Engineer: The target is a heavy-metal-associated domain-containing protein from Bacillaceae, possibly one domain of it. The site lies mostly on its strands, and the binder is a nanobody.

Target sequence: MNQMVTFDVKGMHCPDCPTKIEKVILRTDGVNQIKINLENENGYVMYNKNSLDIKDIIEKISKMGFKVQNIQSNYEVKI

Starting nanobody: EVQLVESGGGLVQPGGSLRLSCTASGMDVTRFNSGWYRQAPGNQRELAATILRQGFILYADSVKGRFTISRDKNTVYLQMNSLKPEDTAVYYCHLGLPLSLYSSKDYWGQGTQVTVSS

Computed backbone of the complex, before any changes:
């Protein structure tokens, strides 16, 4: 079962910040998709909630030096 | 009371096209995650395409390049091209309003059958 979560991301000061976040998070076991938008300062992640907690994903982004806010979930999806 | 009215399903040959529409009475669909899920017999309901209220567009890998989702204020559309037998399913319109990390309000249409067969 996959969960889709949206969030705001603050602190992106470089043009390649979204790509860096996406690369780190996408290689995490259980992450299916991630997209970060620099201009809008937001993103989404779709992940397997049986193997991964959203808090682990948020912690990884925070350790990269970014602040994650306004975390919201949507209907569970199967990919 | 929210009502989602789906149309555009039907029988089509492989390689054909269909356009699904979902009209939400009295609602601005752009304030929701709005999209289409599908369910084939014996399978779980799965995402086909959705537009998040933040504007992100998401497709299942199985439909990328063939399906195009769009919306206006009160209608969500799914253009389905290059249809394959494996696209045969009941397609459900979905509006999702996330309330928190742990809950959402979800509205579903009754479903429209799409059958791809020679």
């Amino acid at each position: 079962m996959n969960q889709m979560v949206t969030f705001d991301v603050k602190g992106m000061h470089c043009p390649d910040c979204p790509t860096k976040i996406e690369k780190v998070i996408l290689r995490t076991d259980g992450v299916n998709q991630i997209k970060i938008n620099l201009e809008n300062e937001n993103g989404y992640v779709m992940y397997n909630k049986n193997s991964l907690d959203i808090k682990d994903i948020i912690e990884k982004i925070s350790k990269m030096g970014f602040k994650v806010q306004n975390i919201q979930s949507n209907y569970e999806v199967k990919i | 009371e929210v009502q989602l009215v789906e149309s555009g399903g039907g029988l089509v040959q492989p390689g054909g096209s269909l356009r699904l529409s979902c009209t939400a009475s009295g609602m601005d669909v752009t304030r929701f995650n709005s999209g289409w899920y599908r369910q084939a017999p014996g399978n779980q309901r799965e995402l086909a395409a959705t537009i998040l209220r933040q504007g992100f567009i998401l497709y299942a890998d199985s439909v990328k390049g063939r399906f195009t989702i769009s919306r206006d204020k009160n209608t969500v559309y799914l253009q389905m091209n290059s249809l394959k037998p494996e696209d045969t399913a009941v397609y459900y319109c979905h509006l999702g309003l996330p309330l928190s990390l742990y809950s959402s309000k979800d509205y579903w249409g009754q479903g429209t059958q799409v059958t791809v067969s020679s």

Analyst: All structures and binding outcomes here are computational estimates, not measurements. Numbering runs sequentially along each chain, without an antibody scheme. Initially, the binder's CDR2 loop rests on a patch around target M4 and Y44, while CDR3 lies near target S73.

Engineer: Following the binder edits P98I+S100G+Y102D+S104I, how does the design compare with the start?

Analyst: It is predicted to bind far worse, with no reliable pose. Originally, binder P98 rests against target Q72 and S73, and binder S100 pairs backbones with that serine. Removing proline and adding glycine may loosen CDR3.

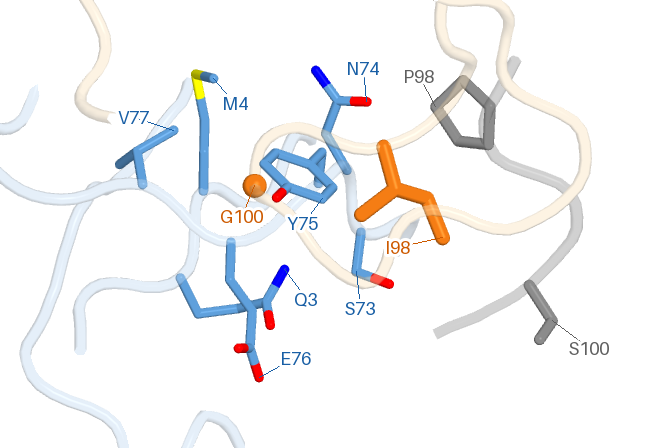
P98I and S100G overlaid on the earlier pose near target S73 and Y75, with old side chains gray, new ones orange and target residues blue. Dashes in these pictures mark polar contacts in a single prediction; some don't hold up in repeat predictions, and the text doesn't count them.

Engineer: Claim: P98I+S100D+L101P+S103A binds better than the start. Agree or disagree?

Analyst: Disagree; predicted binding is far worse, and the pose is uncertain. Binder L101 normally touches target I54 and hydrogen-bonds through its backbone to target S73. Proline lacks an amide hydrogen and could disrupt that arrangement.

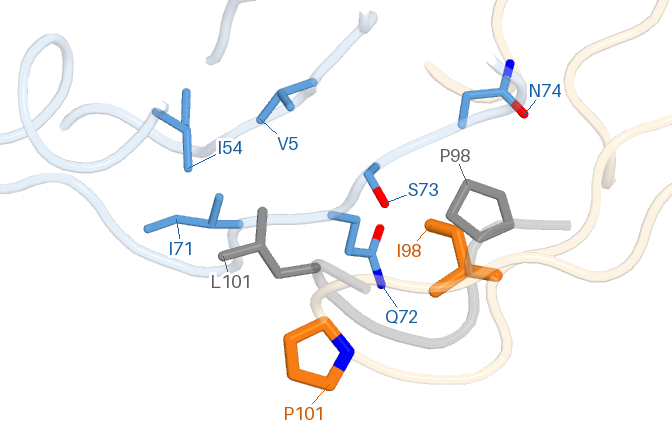
P98I and L101P overlaid on the earlier pose near target I54 and S73.

Engineer: Does P98Q+L101N+D106K undermine what the start does well?

Analyst: Yes, severely in the prediction, which finds no dependable pose. Polar replacements for binder P98 and L101 may sacrifice their packing around target Q72 and I54, though the charge reversal could also matter.

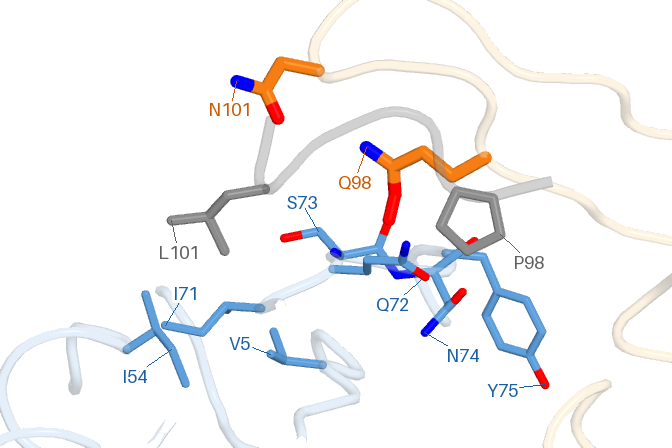
P98Q and L101N beside target I54, Q72 and S73.

Engineer: What is the net effect of H94Q+G96H+S100Y+Y102V?

Analyst: A large predicted loss, without a trustworthy pose. Binder H94 and G96 originally just graze target N74. Bulkier residues at binder positions 96 and 100 might crowd CDR3 against that strand.

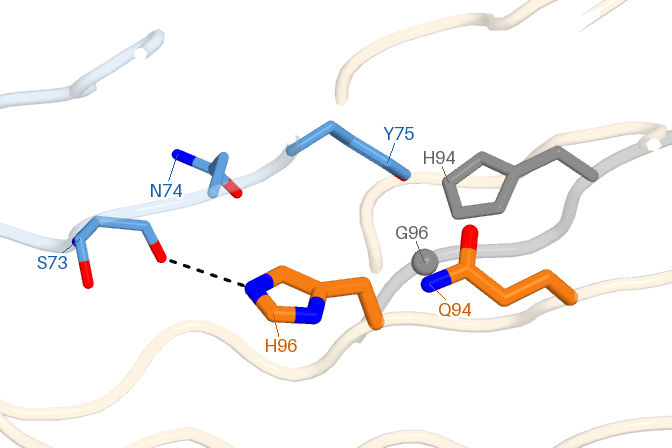
G96H and H94Q beside target S73, N74 and Y75.

Engineer: Would skipping S100D+L101P+S103A mean missing a better binder?

Analyst: No, predicted binding declines. The pose is unresolved, perhaps because the backbone bonds to target S73 suffer. The same edits fare worse with P98I added, which tentatively favors keeping binder P98.

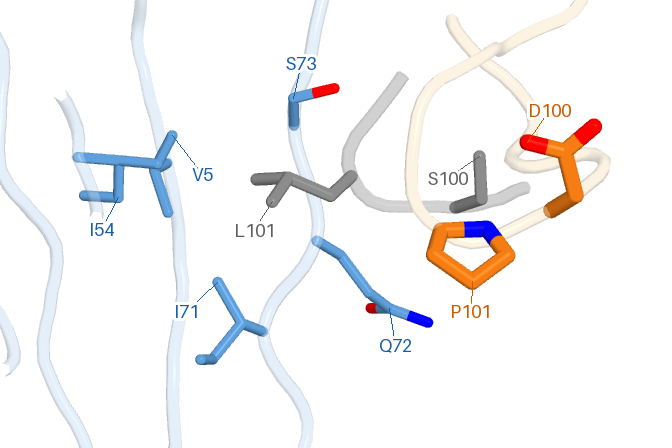
L101P and S100D overlaid on the earlier pose near target I54 and S73.

Engineer: Tell me whether L58V+G96V+S100N+L101Y affects binding.

Analyst: It seems to: predicted binding improves, making this the current lead. Binder Y101 retains leucine's contacts, hydrogen-bonds to target Y47, and adds packing and backbone pairing with target I71. Binder V96 presses against target N74, while binder V58 and N100 preserve their predecessors' contacts. Elsewhere, binder Y59 gains a backbone bond to target Q33, though binder Y37 leaves target V77. Fuller CDR3 packing plausibly helps, but no edit is isolated.

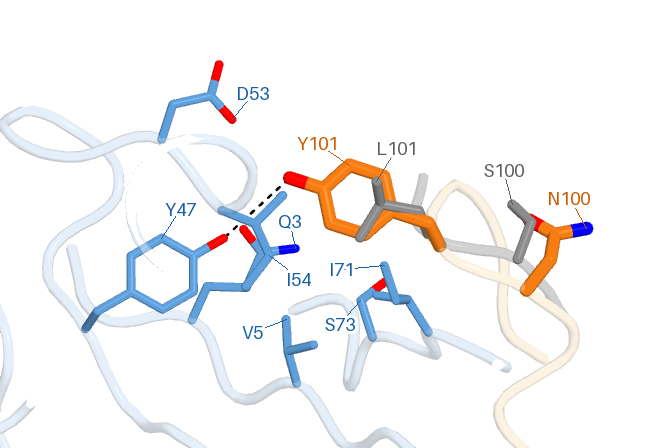
L101Y and S100N beside target Y47, I54, I71 and S73.

Engineer: After V58L+N100D+Y101L, how does the design compare with the current lead?

Analyst: It is expected to bind far worse and has no credible pose. Leucine cannot reproduce binder Y101's side-chain hydrogen bonding, and aspartate may put an unwelcome charge near target S73.

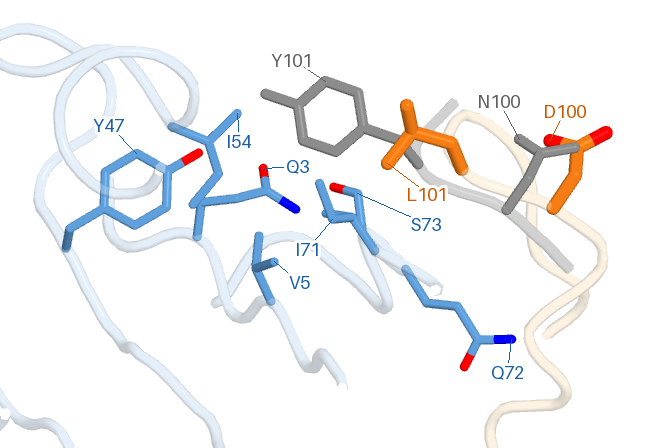
Y101L and N100D beside target Y47, I71 and S73.

Engineer: Claim: N33D beats the current lead. Agree or disagree?

Analyst: Agree; predicted binding improves, so N33D carries forward. This CDR1 residue trades a hydrogen bond to target N74 for bonding and packing with target Y75, possibly because carboxylate is a good acceptor. The pose shifts: binder framework residue L47 pairs backbones with target K78, and binder E46 meets target I79. Binder Y101 leaves target I54 and now lies against target I71 and N74.

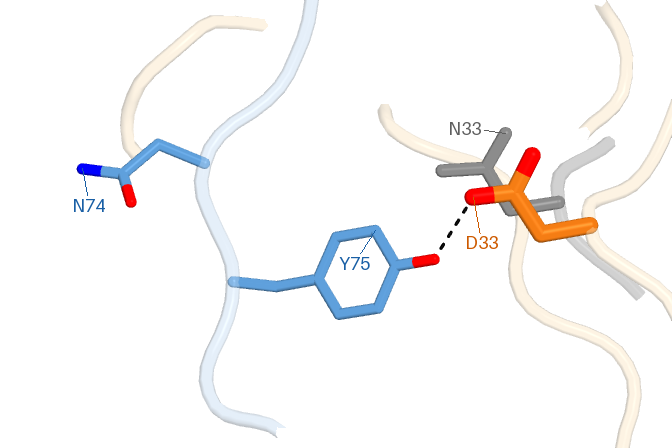
N33D beside target N74 and Y75.

Engineer: Does D33E+R53P+Y101K undermine the current lead?

Analyst: Yes, computed binding falls sharply, leaving no clear pose. Glutamate may overshoot binder D33's bond to target Y75, proline cannot copy binder R53's bond to the target Q72 backbone, and lysine removes the ring against target I71.

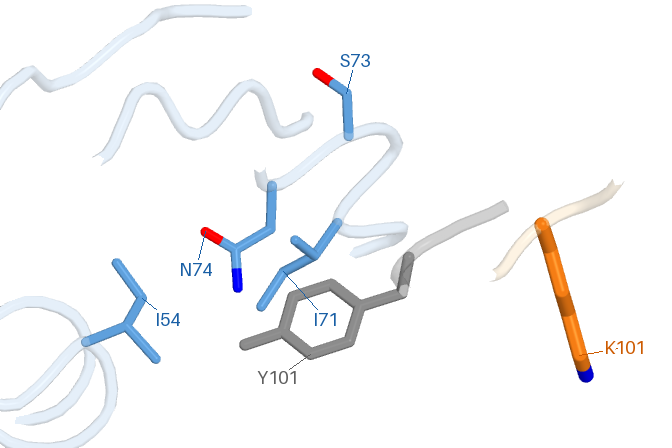
Y101K overlaid on the earlier pose near target I71 and N74.

Engineer: What is the net effect of R31K+V58L+Y101I?

Analyst: A large predicted loss. Binder position 31 stays uninvolved, L58 still covers target M4 and Y44, and binder I101 still meets target I71. Despite new bonds from binder R53, contacts with target I79 and Q33 are lost, suggesting a poorer overall fit.

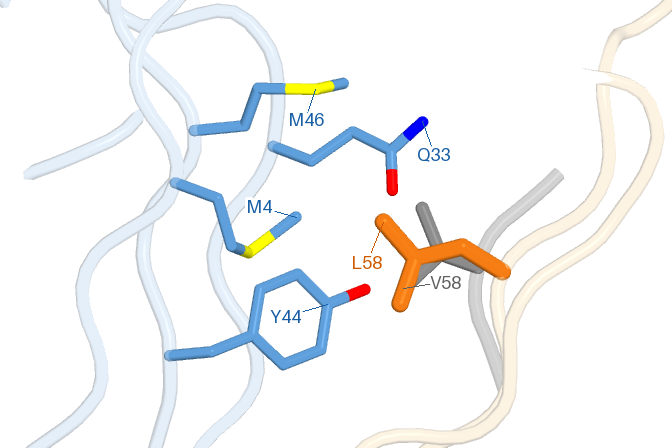
V58L beside target M4, Q33, Y44 and M46.

Engineer: Would skipping F56Y+I57W+Y101N mean missing a better binder?

Analyst: No, modelled binding drops steeply. Binder Y56 adds hydrogen bonds around target N42, but binder W57 finds no lasting partner, and N101 only brushes target I71 and Q72. Losing the tyrosine's packing there may contribute.

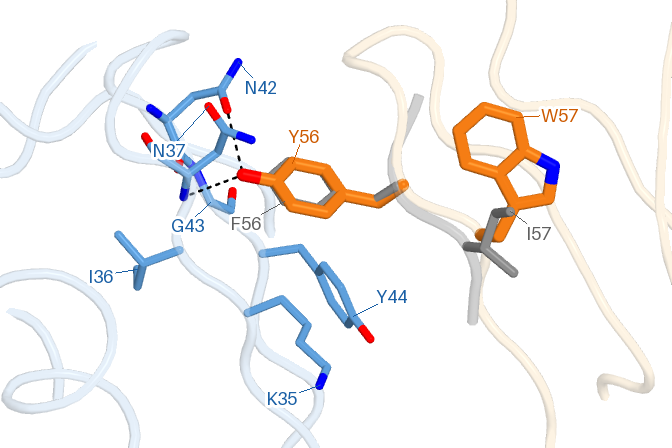
F56Y and I57W beside target N37, N42 and Y44.

Engineer: Tell me whether L52D affects binding.

Analyst: It seems to: predicted binding weakens greatly, with no settled pose. Binder L52 nestles against target M4 and Y44. Burying a charge on that largely nonpolar patch probably costs too much in lost hydration.

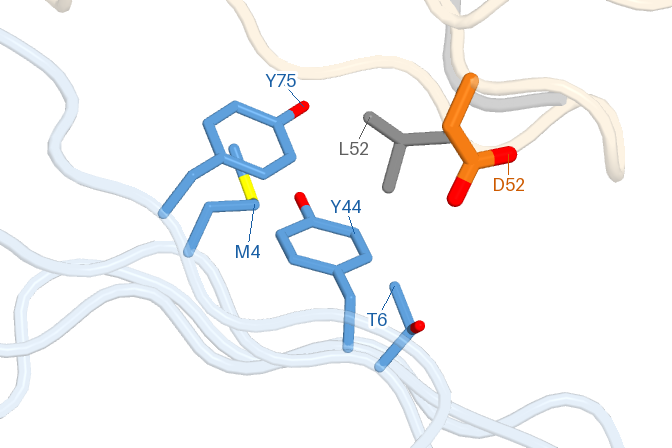
L52D overlaid on the earlier pose near target M4 and Y44.

Engineer: Following D33W+V96I+Y101V, how does binding compare with the current lead?

Analyst: It is computed to be far worse, and the placement is unreliable. Binder D33 and V96 both adjoin target Y75, where extra bulk may clash. The short valine may also fail to reach target I71.

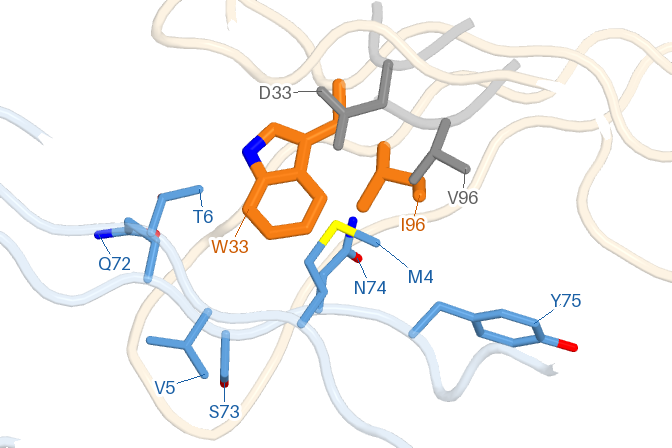
D33W and V96I beside target S73, N74 and Y75.

Engineer: Claim: L52M+F56G+S104R makes a better binder. Agree or disagree?

Analyst: Disagree; it is predicted to bind far worse, without a convincing pose. Binder F56 spans target K35, N37, N42, G43 and Y44. Glycine removes that ring, a likely cost, though the other edits may contribute.

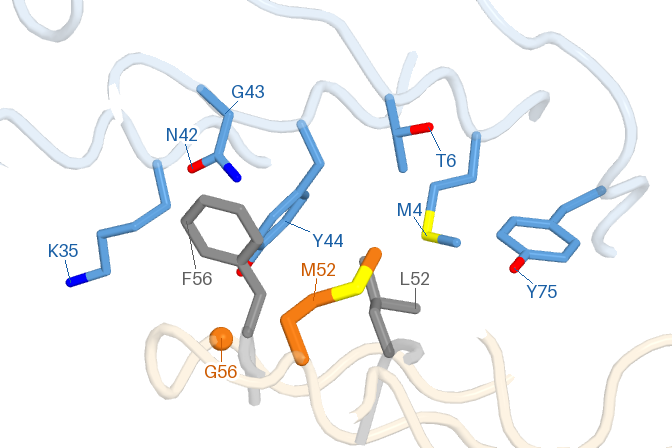
L52M and F56G beside target M4, K35 and Y44.

Engineer: Does F56Y alone undermine the current lead?

Analyst: Yes, predicted binding is much weaker. The tyrosine adds hydrogen bonds to target N37 and N42 but stops packing against N37, and binder Y101 loses its bond to target N74. The new bonds may not repay the cost of burying a hydroxyl. This edit could also explain much of the F56Y+I57W+Y101N result.

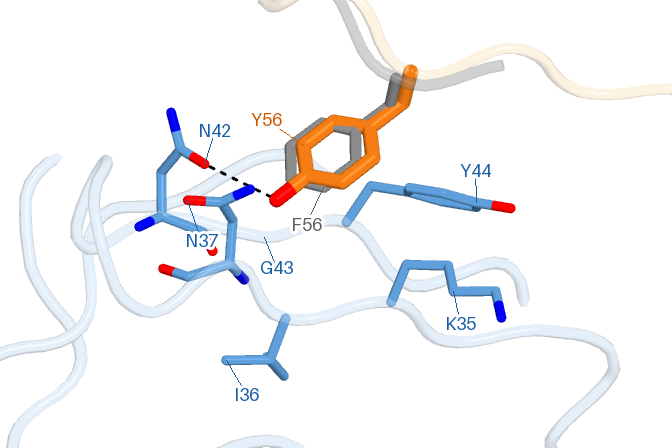
F56Y beside target N37, N42 and Y44.

Engineer: What is the net effect of D33S+L52R+R53Y+F56L?

Analyst: A large computed loss, with no well-defined pose. Arginine brings charge to target M4 and Y44, as L52D does. Shrinking binder D33 and F56 may also weaken their respective contacts with target Y75 and Y44.

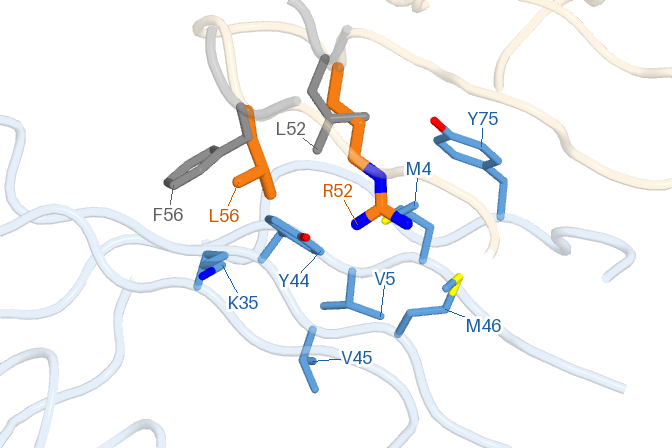
F56L and L52R overlaid on the earlier pose near target M4, K35 and Y44.

Engineer: Would skipping D33N+V96G+P98S+N100L mean missing a better binder?

Analyst: No, expected binding falls a long way. Binder positions 33, 96 and 98 all let go of target Y75, and framework contacts with target K78 and I79 are lost. New contacts with target N74 and Q72 apparently cannot compensate.

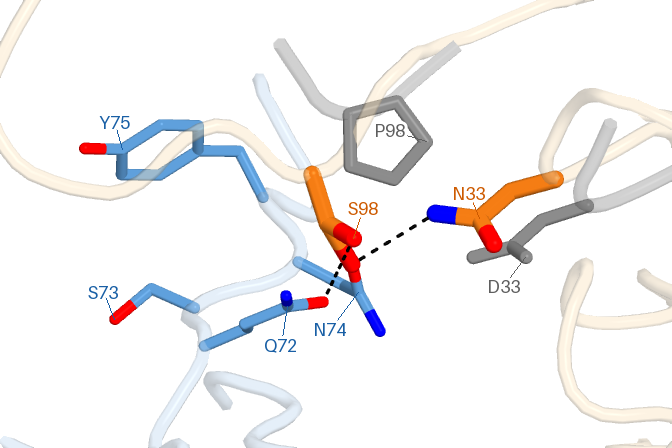
P98S and D33N beside target Q72, N74 and Y75.

Engineer: Tell me whether F56W+Y101H+S104D affects binding.

Analyst: It seems to: modelled binding weakens greatly. Binder W56 keeps its patch and adds target I36, but binder H101 loses hold of target I71 and N74, and binder D104 merely skims the surface. The lost CDR3 contacts may outweigh anything the larger ring offers.

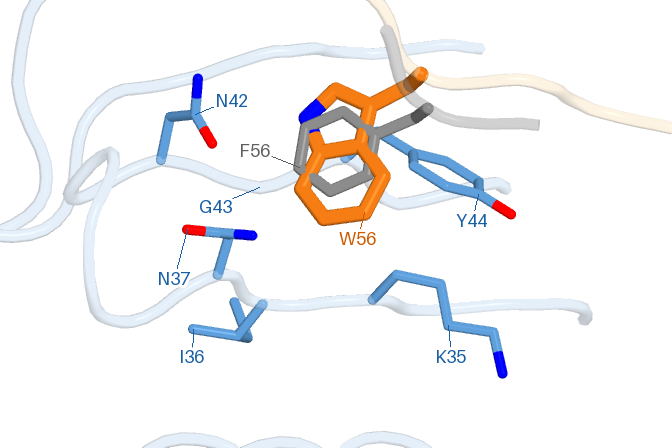
F56W beside target K35, I36 and Y44.

Engineer: Following T50I+R53V+D106T, how does the design compare with the current lead?

Analyst: It is predicted to bind better and becomes the current lead. Direct contacts hardly explain why: binder I50 only grazes target M4 and Y75, binder V53 gives up arginine's bond to target Q72, and binder position 106 remains uninvolved. The benefit may be indirect, since binder D33 gains a bond to target S73 and binder Y37 regains target V77. Binder Y101 now holds target N74 only through a backbone bond.

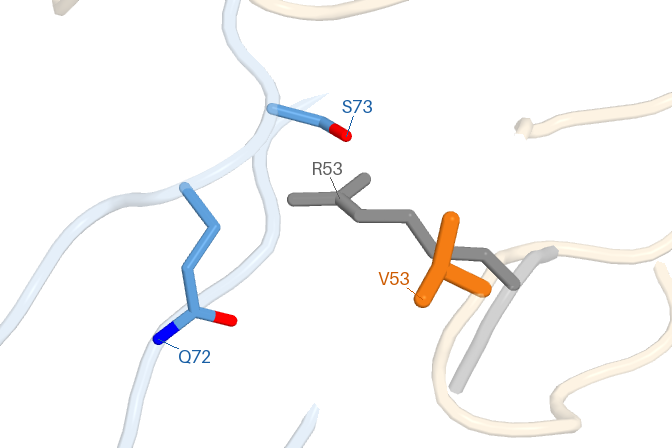
R53V beside target Q72 and S73.

Engineer: Which design is best overall?

Analyst: That one, carrying N33D+T50I+R53V+L58V+G96V+S100N+L101Y+D106T. It is predicted to bind far better than the start, with a confidently modelled interface.

Final sequence: EVQLVESGGGLVQPGGSLRLSCTASGMDVTRFDSGWYRQAPGNQRELAAIILVQGFIVYADSVKGRFTISRDKNTVYLQMNSLKPEDTAVYYCHLVLPLNYYSSKTYWGQGTQVTVSS

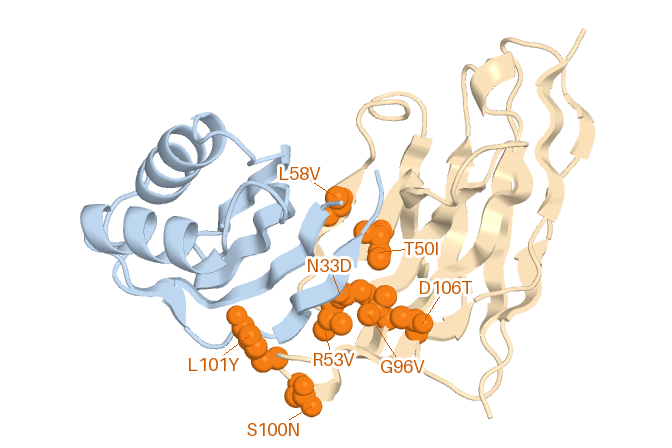
The final complex, with the target pale blue, the binder pale orange and side chains that differ from the start as orange spheres.

Engineer: What does this target want from a binder?

Analyst: The predictions favor a nonpolar CDR2 face, with binder L52 and V58 on target M4 and Y44, and binder F56 across the patch around target N37 and Y44. Nearby, polar binder Q54 bonds to target T6 and Q72. They also favor a short acceptor, binder D33, facing target S73 and Y75, and framework contacts along target V77 to I79.

In CDR3, they favor compact V96 and P98 against target Q72 to Y75, and aromatic binder Y101 on target I71, though that evidence comes from combined edits. They argue most directly against aspartate at binder position 52 and tyrosine at 56, and more tentatively against bulk at 33, aspartate at 100 or replacing Y101. Extra hydrogen bonds alone do not ensure better predicted binding, particularly when existing packing is lost.